# Mutating a minibinder against a DUF4262 domain-containing protein

The target was a DUF4262 domain-containing protein from Pseudomonadota, or possibly a single domain of it.

Target sequence: MALGKFENGIAAHKNAVADAIEHHGIHVRHVPGYAYTVGCSDIGLPELLVEKMPREQSDELLRLLFLAAERRDTPAKSWDEVAVVTPKPGFESLSVDQVKTRLFDARTHYGHWKISAVKVLVPGVPRD

Starting minibinder, 86 residues: SFKKTKKDIIKLVKGTFKSPDYKNYTDSRKKIVKNFLKSIKKTKNKKEAIKVIKKAYKEVNKKTKDPEDRDLFLFLFLQMMKVEDD

Predicted complex (target, then binder):
């Protein structure tokens, strides 16, 4: 397989992420075992990560949280200010190492690792 | 470092078996992932790892055409490319 095809795939992926953010405000990336956002930084909030949740449910949750934050009259300063579901999810900060190893589309899009992110703690989902 | 990056890649891909969606994956996807893990664990350096990642990308691209599967191995390639040559 030619290296050019592999590089074209990389460029196409980067463009697709940028397009999703431009048109919808976020890109939701699904990888084995978790999903996360790219775009929340643009509205002053950490990126969201959810794990141990089926793909469709993860996608819906992350987009609903973003929509709720985006539609606020006053910009939220934290995800705790955004009310979407009952019972309300918790949010736990990700370490720098977790961001660097898990949020690869965010790094690619923003061009740096100075990225804040939180794990969404869904009530009733086992933490461990 | 190569050792850390290899460890992180293995951990990420092993997430496939713990995913709530695992039962919905095709047999081809499950086999490609299992073969990738077997092969990547044996690699001793960046050059060998890149070969294994490219092979997995080619197999996924040929057999599934699922963008998410392809994007995973593109990401793994990018992560390994950042490792300094030894």
């Amino acid at each position: 397989m030619a290296l050019g095809k592999f590089e074209n795939g990389i460029a196409a992926h980067k463009n697709a992420v940028a397009d999703a953010i431009e048109h919808h405000g976020i890109h939701v990336r699904h990888v084995p075992g978790y999903a996360y956002t790219v775009g929340c930084s643009d509205i002053g909030l950490p990126e969201l990560l959810v794990e141990k949740m089926p793909r469709e449910q993860s996608d819906e949750l992350l987009r609903l949280l973003f929509l709720a934050a985006e539609r606020r009259d006053t910009p939220a300063k934290s995800w705790d200010e955004v009310a979407v579901v009952t019972p309300k999810p918790g949010f736990e900060s990700l370490s720098v190492d977790q961001v660097k190893t898990r949020l690869f589309d965010a790094r690619t899009h923003y061009g740096h690792w100075k990225i804040s992110a939180v794990k969404v703690l869904v009530p009733g989902v086992p933490r461990d | 470092s190569f050792k850390k990056t290899k460890k992180d890649i293995i951990k990420l891909v092993k997430g496939t078996f713990k995913s709530p969606d695992y039962k919905n994956y095709t047999d081809s996807r499950k086999k490609i992932v299992k073969n990738f893990l077997k092969s990547i664990k044996k690699t001793k350096n960046k050059k060998e790892a890149i070969k294994v990642i490219k092979k997995a990308y080619k197999e996924v691209n040929k057999k599934t055409k699922d963008p998410e599967d392809r994007d995973l191995f593109l990401f793994l390639f990018l992560q390994m490319m950042k490792v300094e040559d030894d």

The target's site included a helical face (Phe6, Gly9, Ile10, His13), a strand and turn (Arg29 through Tyr34), the stretch from Lys52 through Arg55, and a helical patch around Phe104. The binder met it mainly with helix 4 and the loop after helix 1. All structures and binding effects described here were computed, and none was measured in an experiment.

Mutations always refer to the binder. Each trial was built on and compared with the current lead, initially the starting design.

## 1. Asp71 to Ile, Phe73 to Arg

In helix 4, Asp71 hydrogen-bonded to target His13 and formed a salt bridge with target Arg29, while Phe73 grazed target Phe6. The variant was predicted to bind far more weakly and could not be placed reliably. Isoleucine cannot make aspartate's polar contacts, though the added arginine may also have mattered.

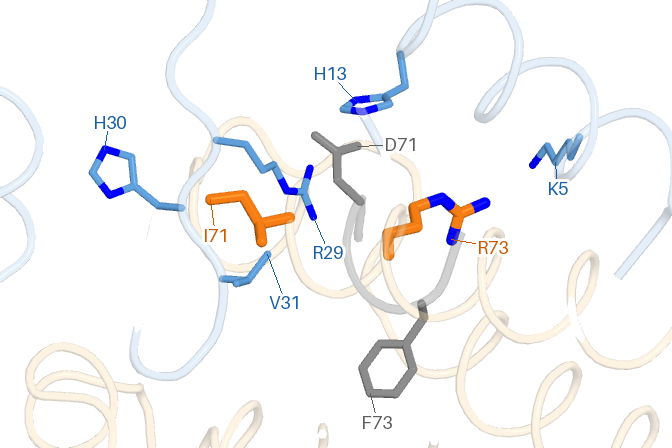
Asp71 to Ile and Phe73 to Arg on the earlier pose, with old side chains gray, new ones orange and target residues, including His13 and Arg29, blue. Dashes in these pictures mark polar contacts in a single prediction; only those that persist from model to model count as bonds in the text.

## 2. Val33 to Ile, Phe75 to Glu, Gln79 to Phe

Phe75, in helix 4, rested on target Phe104; nearby Gln79 and helix 2's Val33 had no lasting target contact. Predicted binding was about unchanged. Glu75 and Phe79 both met target Phe104, and Glu75 paired with target Arg29, which lost its bridge to binder Asp71. Trading one salt bridge for another may have brought little net gain.

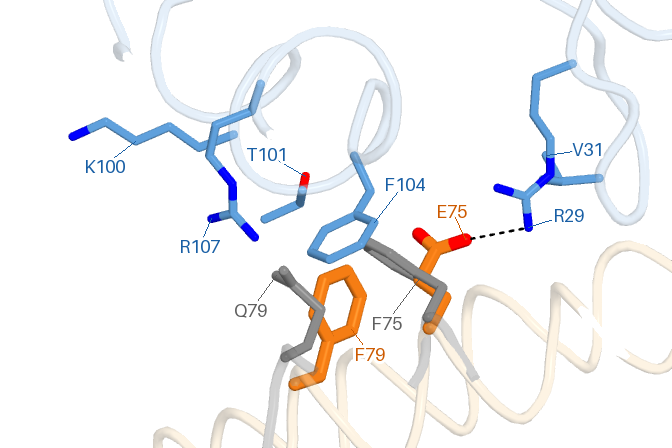
Phe75 to Glu and Gln79 to Phe, near target Arg29 and Phe104.

## 3. Phe77 to Val, Lys82 to Leu

Along helix 4, Phe77 lay against target Phe6, and Lys82 sat near the similarly charged target Arg107. The predicted effect was neutral. Val77 still reached Phe6, and Leu82 only brushed Arg107, suggesting that neither the ring nor the repulsion mattered much, unless their effects cancelled.

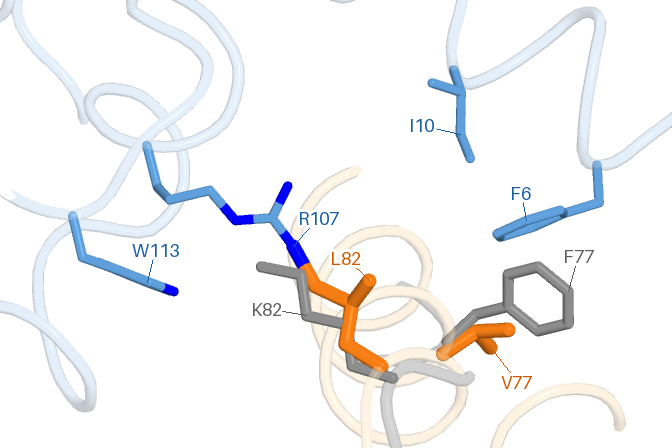
Phe77 to Val and Lys82 to Leu, near target Phe6 and Arg107.

## 4. Gly15 to Ser, Asp71 to Trp, Leu74 to Tyr

Gly15, in helix 1, skimmed target Pro32 and Gly33. In helix 4, Asp71 engaged target His13 and Arg29, and Leu74 covered target Phe6 and Gly9. This was a far poorer predicted binder, with no dependable pose. Two bulky aromatics may have crowded the target's helical face, although no mutation was tested alone.

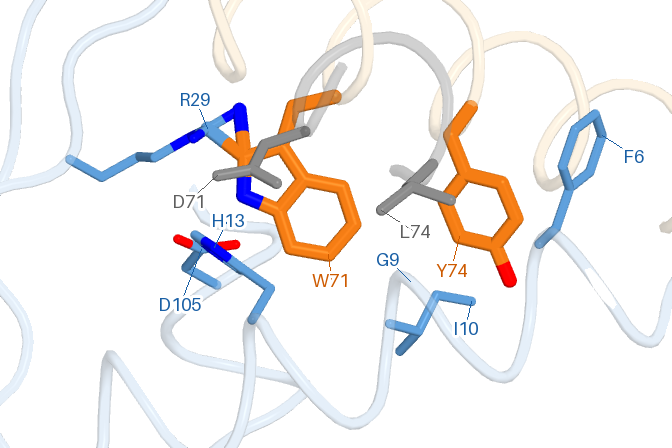
Asp71 to Trp and Leu74 to Tyr, near target Phe6, Gly9, His13 and Arg29.

## 5. Leu78 to Met

Leu78, in helix 4, leaned on target Ile10. The variant was predicted to bind about as tightly as the current lead. Met78 kept that contact and also reached target Phe104, but the longer, more flexible side chain apparently gained little from it.

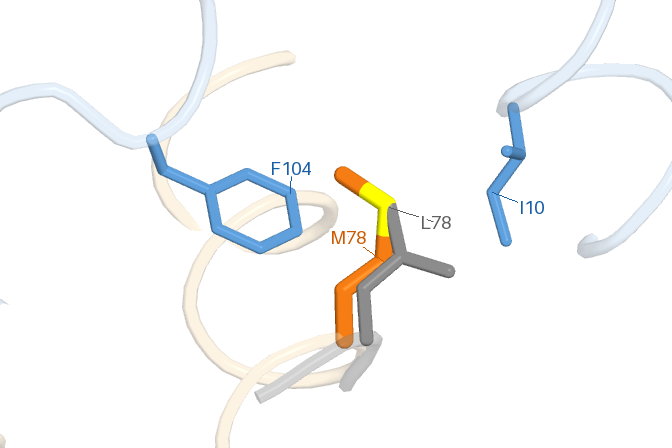
Leu78 to Met, with target Ile10 and Phe104.

## 6. Thr16 to Val

Thr16, in helix 1, made only glancing contact with target Pro32. The predicted effect was strongly negative, and no reliable complex emerged. So faint a contact does not explain the loss. Valine resembles threonine in shape but lacks its hydroxyl, which may have supported the binder's local structure.

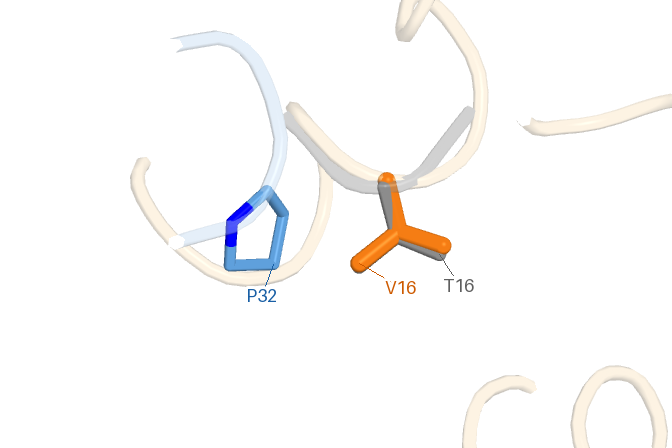
Thr16 to Val, beside target Pro32.

## 7. Ser19 to Gln

Ser19, in the loop after helix 1, lightly touched target Gly33. The mutation gave a much poorer predicted binder whose position was uncertain. A longer side chain may not have fitted beside the target's turn, or may have reshaped the loop carrying binder Pro20 and Asp21.

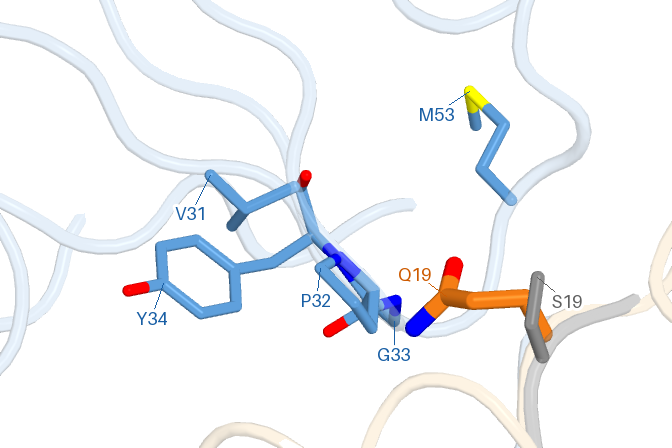
Ser19 to Gln on the earlier pose, near target Pro32, Gly33 and Tyr34.

## 8. Ser19 to Asn, Asp71 to His

The loop's Ser19 bordered target Gly33, while Asp71 held target His13 and Arg29 from helix 4. The variant was predicted to bind much more weakly, again without a trustworthy pose. Enlarging residue 19 or removing the charge at 71 could each have been responsible.

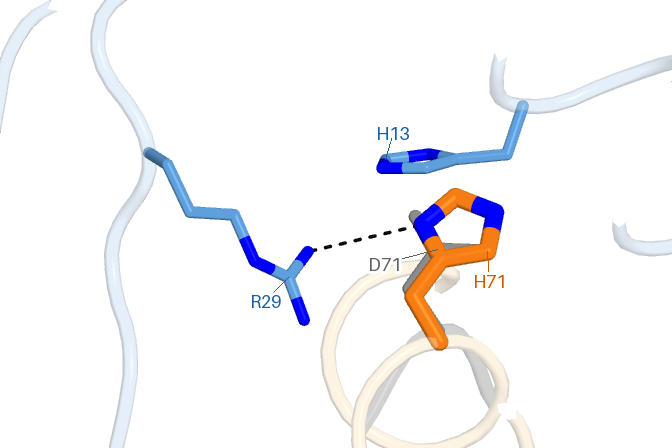
Asp71 to His, with target His13 and Arg29.

## 9. Gly15 to Tyr, Leu74 to Thr

Gly15 of helix 1 just reached target Pro32 and Gly33, and Leu74 of helix 4 sat on target Phe6 and Gly9. The predicted effect was negative. Tyr15 met target Tyr34 and hydrogen-bonded to target Arg102, and Thr74 touched target Phe6 and Ile10. However, binder Asp21 stopped packing against target Arg55, and binder Asp8 approached the like-charged target Asp97. These shifts, or threonine's smaller nonpolar surface, may have outweighed the new contacts.

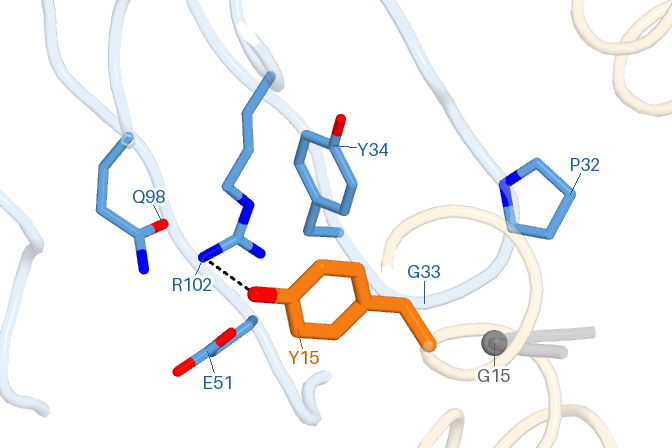
Gly15 to Tyr, near target Pro32, Gly33, Tyr34 and Arg102.

## 10. Asp21 to Val, Asp71 to Asn

The loop's Asp21 lay against target Pro54 and Arg55, hydrogen-bonding to the latter's backbone. Asp71 contacted target His13 and Arg29. The result was a far poorer predicted binder with no well-defined placement. Valine's side chain cannot hydrogen-bond and asparagine cannot form a salt bridge, so either loss could have contributed.

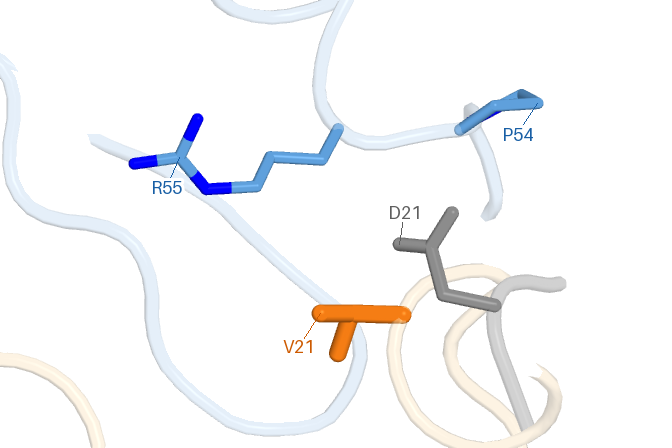
Asp21 to Val on the earlier pose, with target Pro54 and Arg55.

## 11. Lys18 to Ser, Phe77 to Val, Leu78 to Asp

Lys18, in helix 1, had no persistent target contact; in helix 4, Phe77 touched target Phe6 and Leu78 touched target Ile10. The variant was predicted to bind more tightly and became the current lead, carrying all three mutations forward.

Ser18 stayed off the target, Val77 and Asp78 kept their predecessors' partners, and binder Asp71 lost its hydrogen bond and salt bridge. These contacts do not explain the gain. Val77 had appeared in a neutral pair in trial 3, which hinted at the other mutations without isolating either.

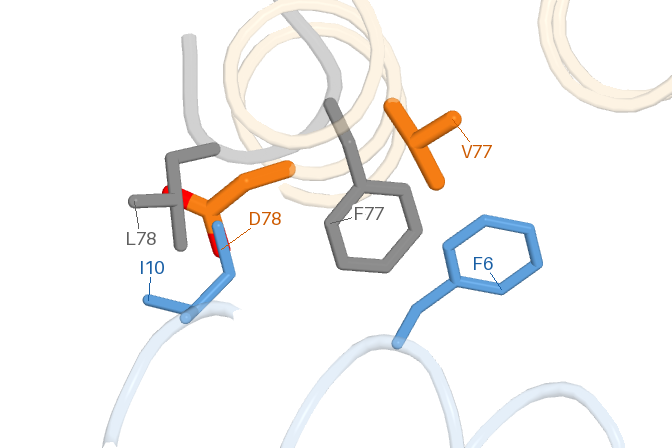
Phe77 to Val and Leu78 to Asp, with target Phe6 and Ile10.

## 12. Leu12 to Ile, Pro20 to Lys

Leu12, in helix 1, nestled against target Val31 and Tyr34, and the loop's Pro20 against target Lys52, Met53 and Pro54. The predicted effect was strongly negative, leaving no reliable pose. Lysine would loosen the loop and bring positive charge near target Lys52, while isoleucine's different branching might also have spoiled the fit.

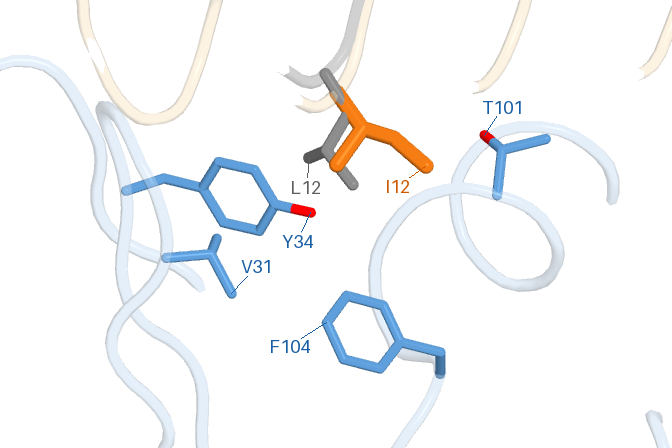
Leu12 to Ile on the earlier pose, near target Val31, Tyr34 and Phe104.

## 13. Lys58 to Asp, Lys82 to His

Lys58, in helix 3, had no regular target partner, and helix 4's Lys82 still sat near target Arg107. This was a better predicted binder, and both mutations entered the current lead. Neither new residue made steady target contact, but binder Asp71 regained its hydrogen bond to target His13. Reduced positive charge may have suited the site's basic residues, although removing Lys82 had brought no gain in trial 3.

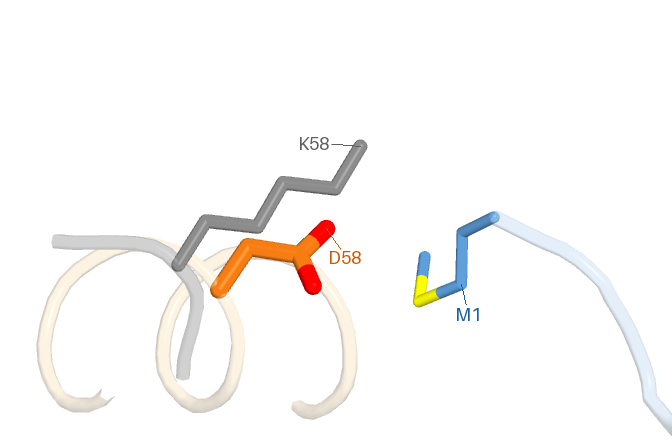
Lys58 to Asp, with target Met1.

## 14. Asp21 to Leu, Asp71 to Asn

Asp21 still joined the loop to target Pro54 and Arg55, and Asp71 hydrogen-bonded to target His13. The variant was predicted to bind far more weakly, and its orientation was unresolved. As in trial 10, a nonpolar residue 21 could not keep the backbone hydrogen bond, but Asn71 accompanied it both times, so their effects remained entangled.

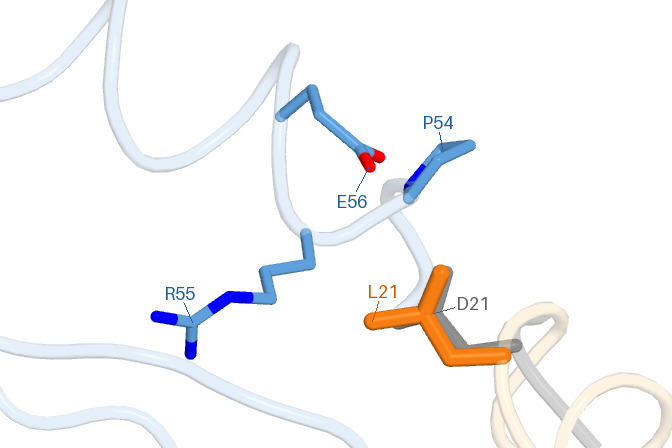
Asp21 to Leu on the earlier pose, near target Pro54, Arg55 and Glu56.

## 15. Phe75 to Asp

Phe75 of helix 4 lay against target Phe104. The predicted effect of this single mutation was positive, and it joined the current lead. Asp75 kept the Phe104 contact and formed a salt bridge with target Arg29, despite nearing target Asp105. Binder Glu68 gained contact with target His30 and Pro32, while binder Asp71 lost its hydrogen bond.

The salt bridge probably helped. Glu75 had made it without benefit in trial 2, but there it replaced Asp71's bridge, which this time was already absent. Side-chain length and the accompanying mutations also differed.

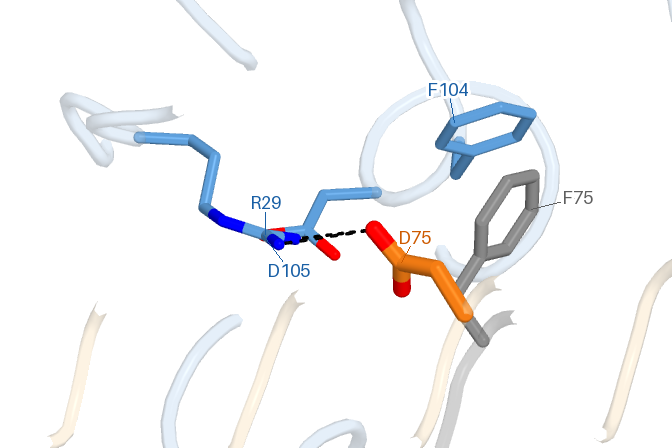
Phe75 to Asp, with target Arg29, Phe104 and Asp105.

## 16. Asp21 to Gln, Tyr25 to Trp

Both were loop residues: Asp21 held target Pro54 and Arg55, and Tyr25 grazed target Pro32. The variant was a far poorer predicted binder. Gln21 only brushed target Gly33, Lys52 and Met53, and Trp25 remained marginal. Binder Pro20 lost target Met53 and Pro54, and binder Asp71 left target His13. Losing aspartate's hydrogen bond may have let the loop slip, though the larger Trp25 could also have moved it.

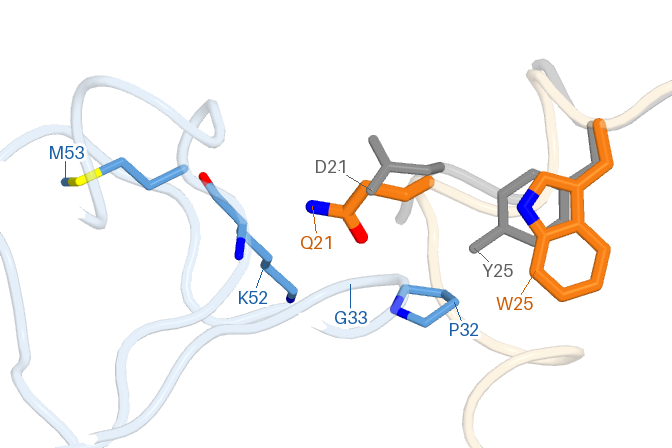
Asp21 to Gln and Tyr25 to Trp, with the old binder laid onto the new pose, near target Pro32, Gly33, Lys52 and Met53.

## The final design and what the target wants

The best design came from trial 15 and was predicted to bind far more tightly than the start. It carried Lys18 to Ser, Lys58 to Asp, Phe75 to Asp, Phe77 to Val, Leu78 to Asp and Lys82 to His.

Final sequence: SFKKTKKDIIKLVKGTFSSPDYKNYTDSRKKIVKNFLKSIKKTKNKKEAIKVIKKAYDEVNKKTKDPEDRDLFLDLVDQMMHVEDD

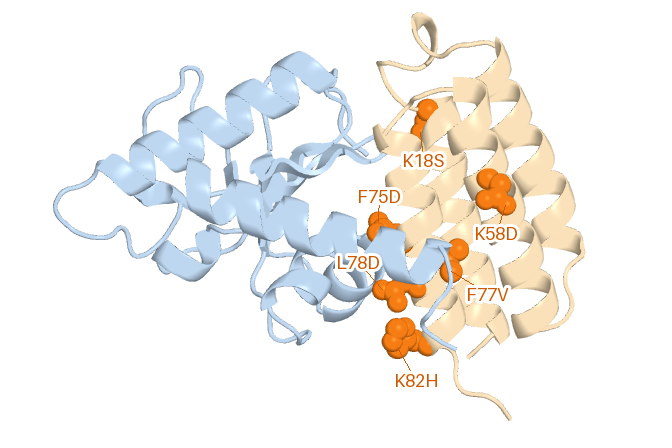
The final complex, with the target pale blue, the binder pale orange and side chains changed from the start as orange spheres.

The confidently modelled interface included salt bridges from binder Lys4, Asp58, Glu68 and Asp75 to target Asp97, Lys5, Arg55 and Arg29, respectively. The Asp58 bridge had not been evident when that mutation was introduced.

The predictions favored an acidic partner for target Arg29, with binder Asp75 the only individually isolated gain. Target Phe6 was covered by binder Lys54, Tyr57, Leu74 and Val77, a largely nonpolar contact that needed no ring at 77. Binder Leu12 supplied hydrophobic packing against target Tyr34 and Phe104, and binder Leu72 against target Pro32. Binder position 78 accepted leucine, methionine or aspartate.

The predictions also favored keeping the binder's small polar Thr16 and Ser19, rigid Pro20, hydrogen-bonding Asp21, and Asp71 beside target His13. They argued directly against valine at 16 and glutamine at 19. Every variant altering binder position 12, 15, 20, 21, 71 or 74 was also a poorer predicted binder, so those changes looked best avoided, although each was tested only alongside other mutations.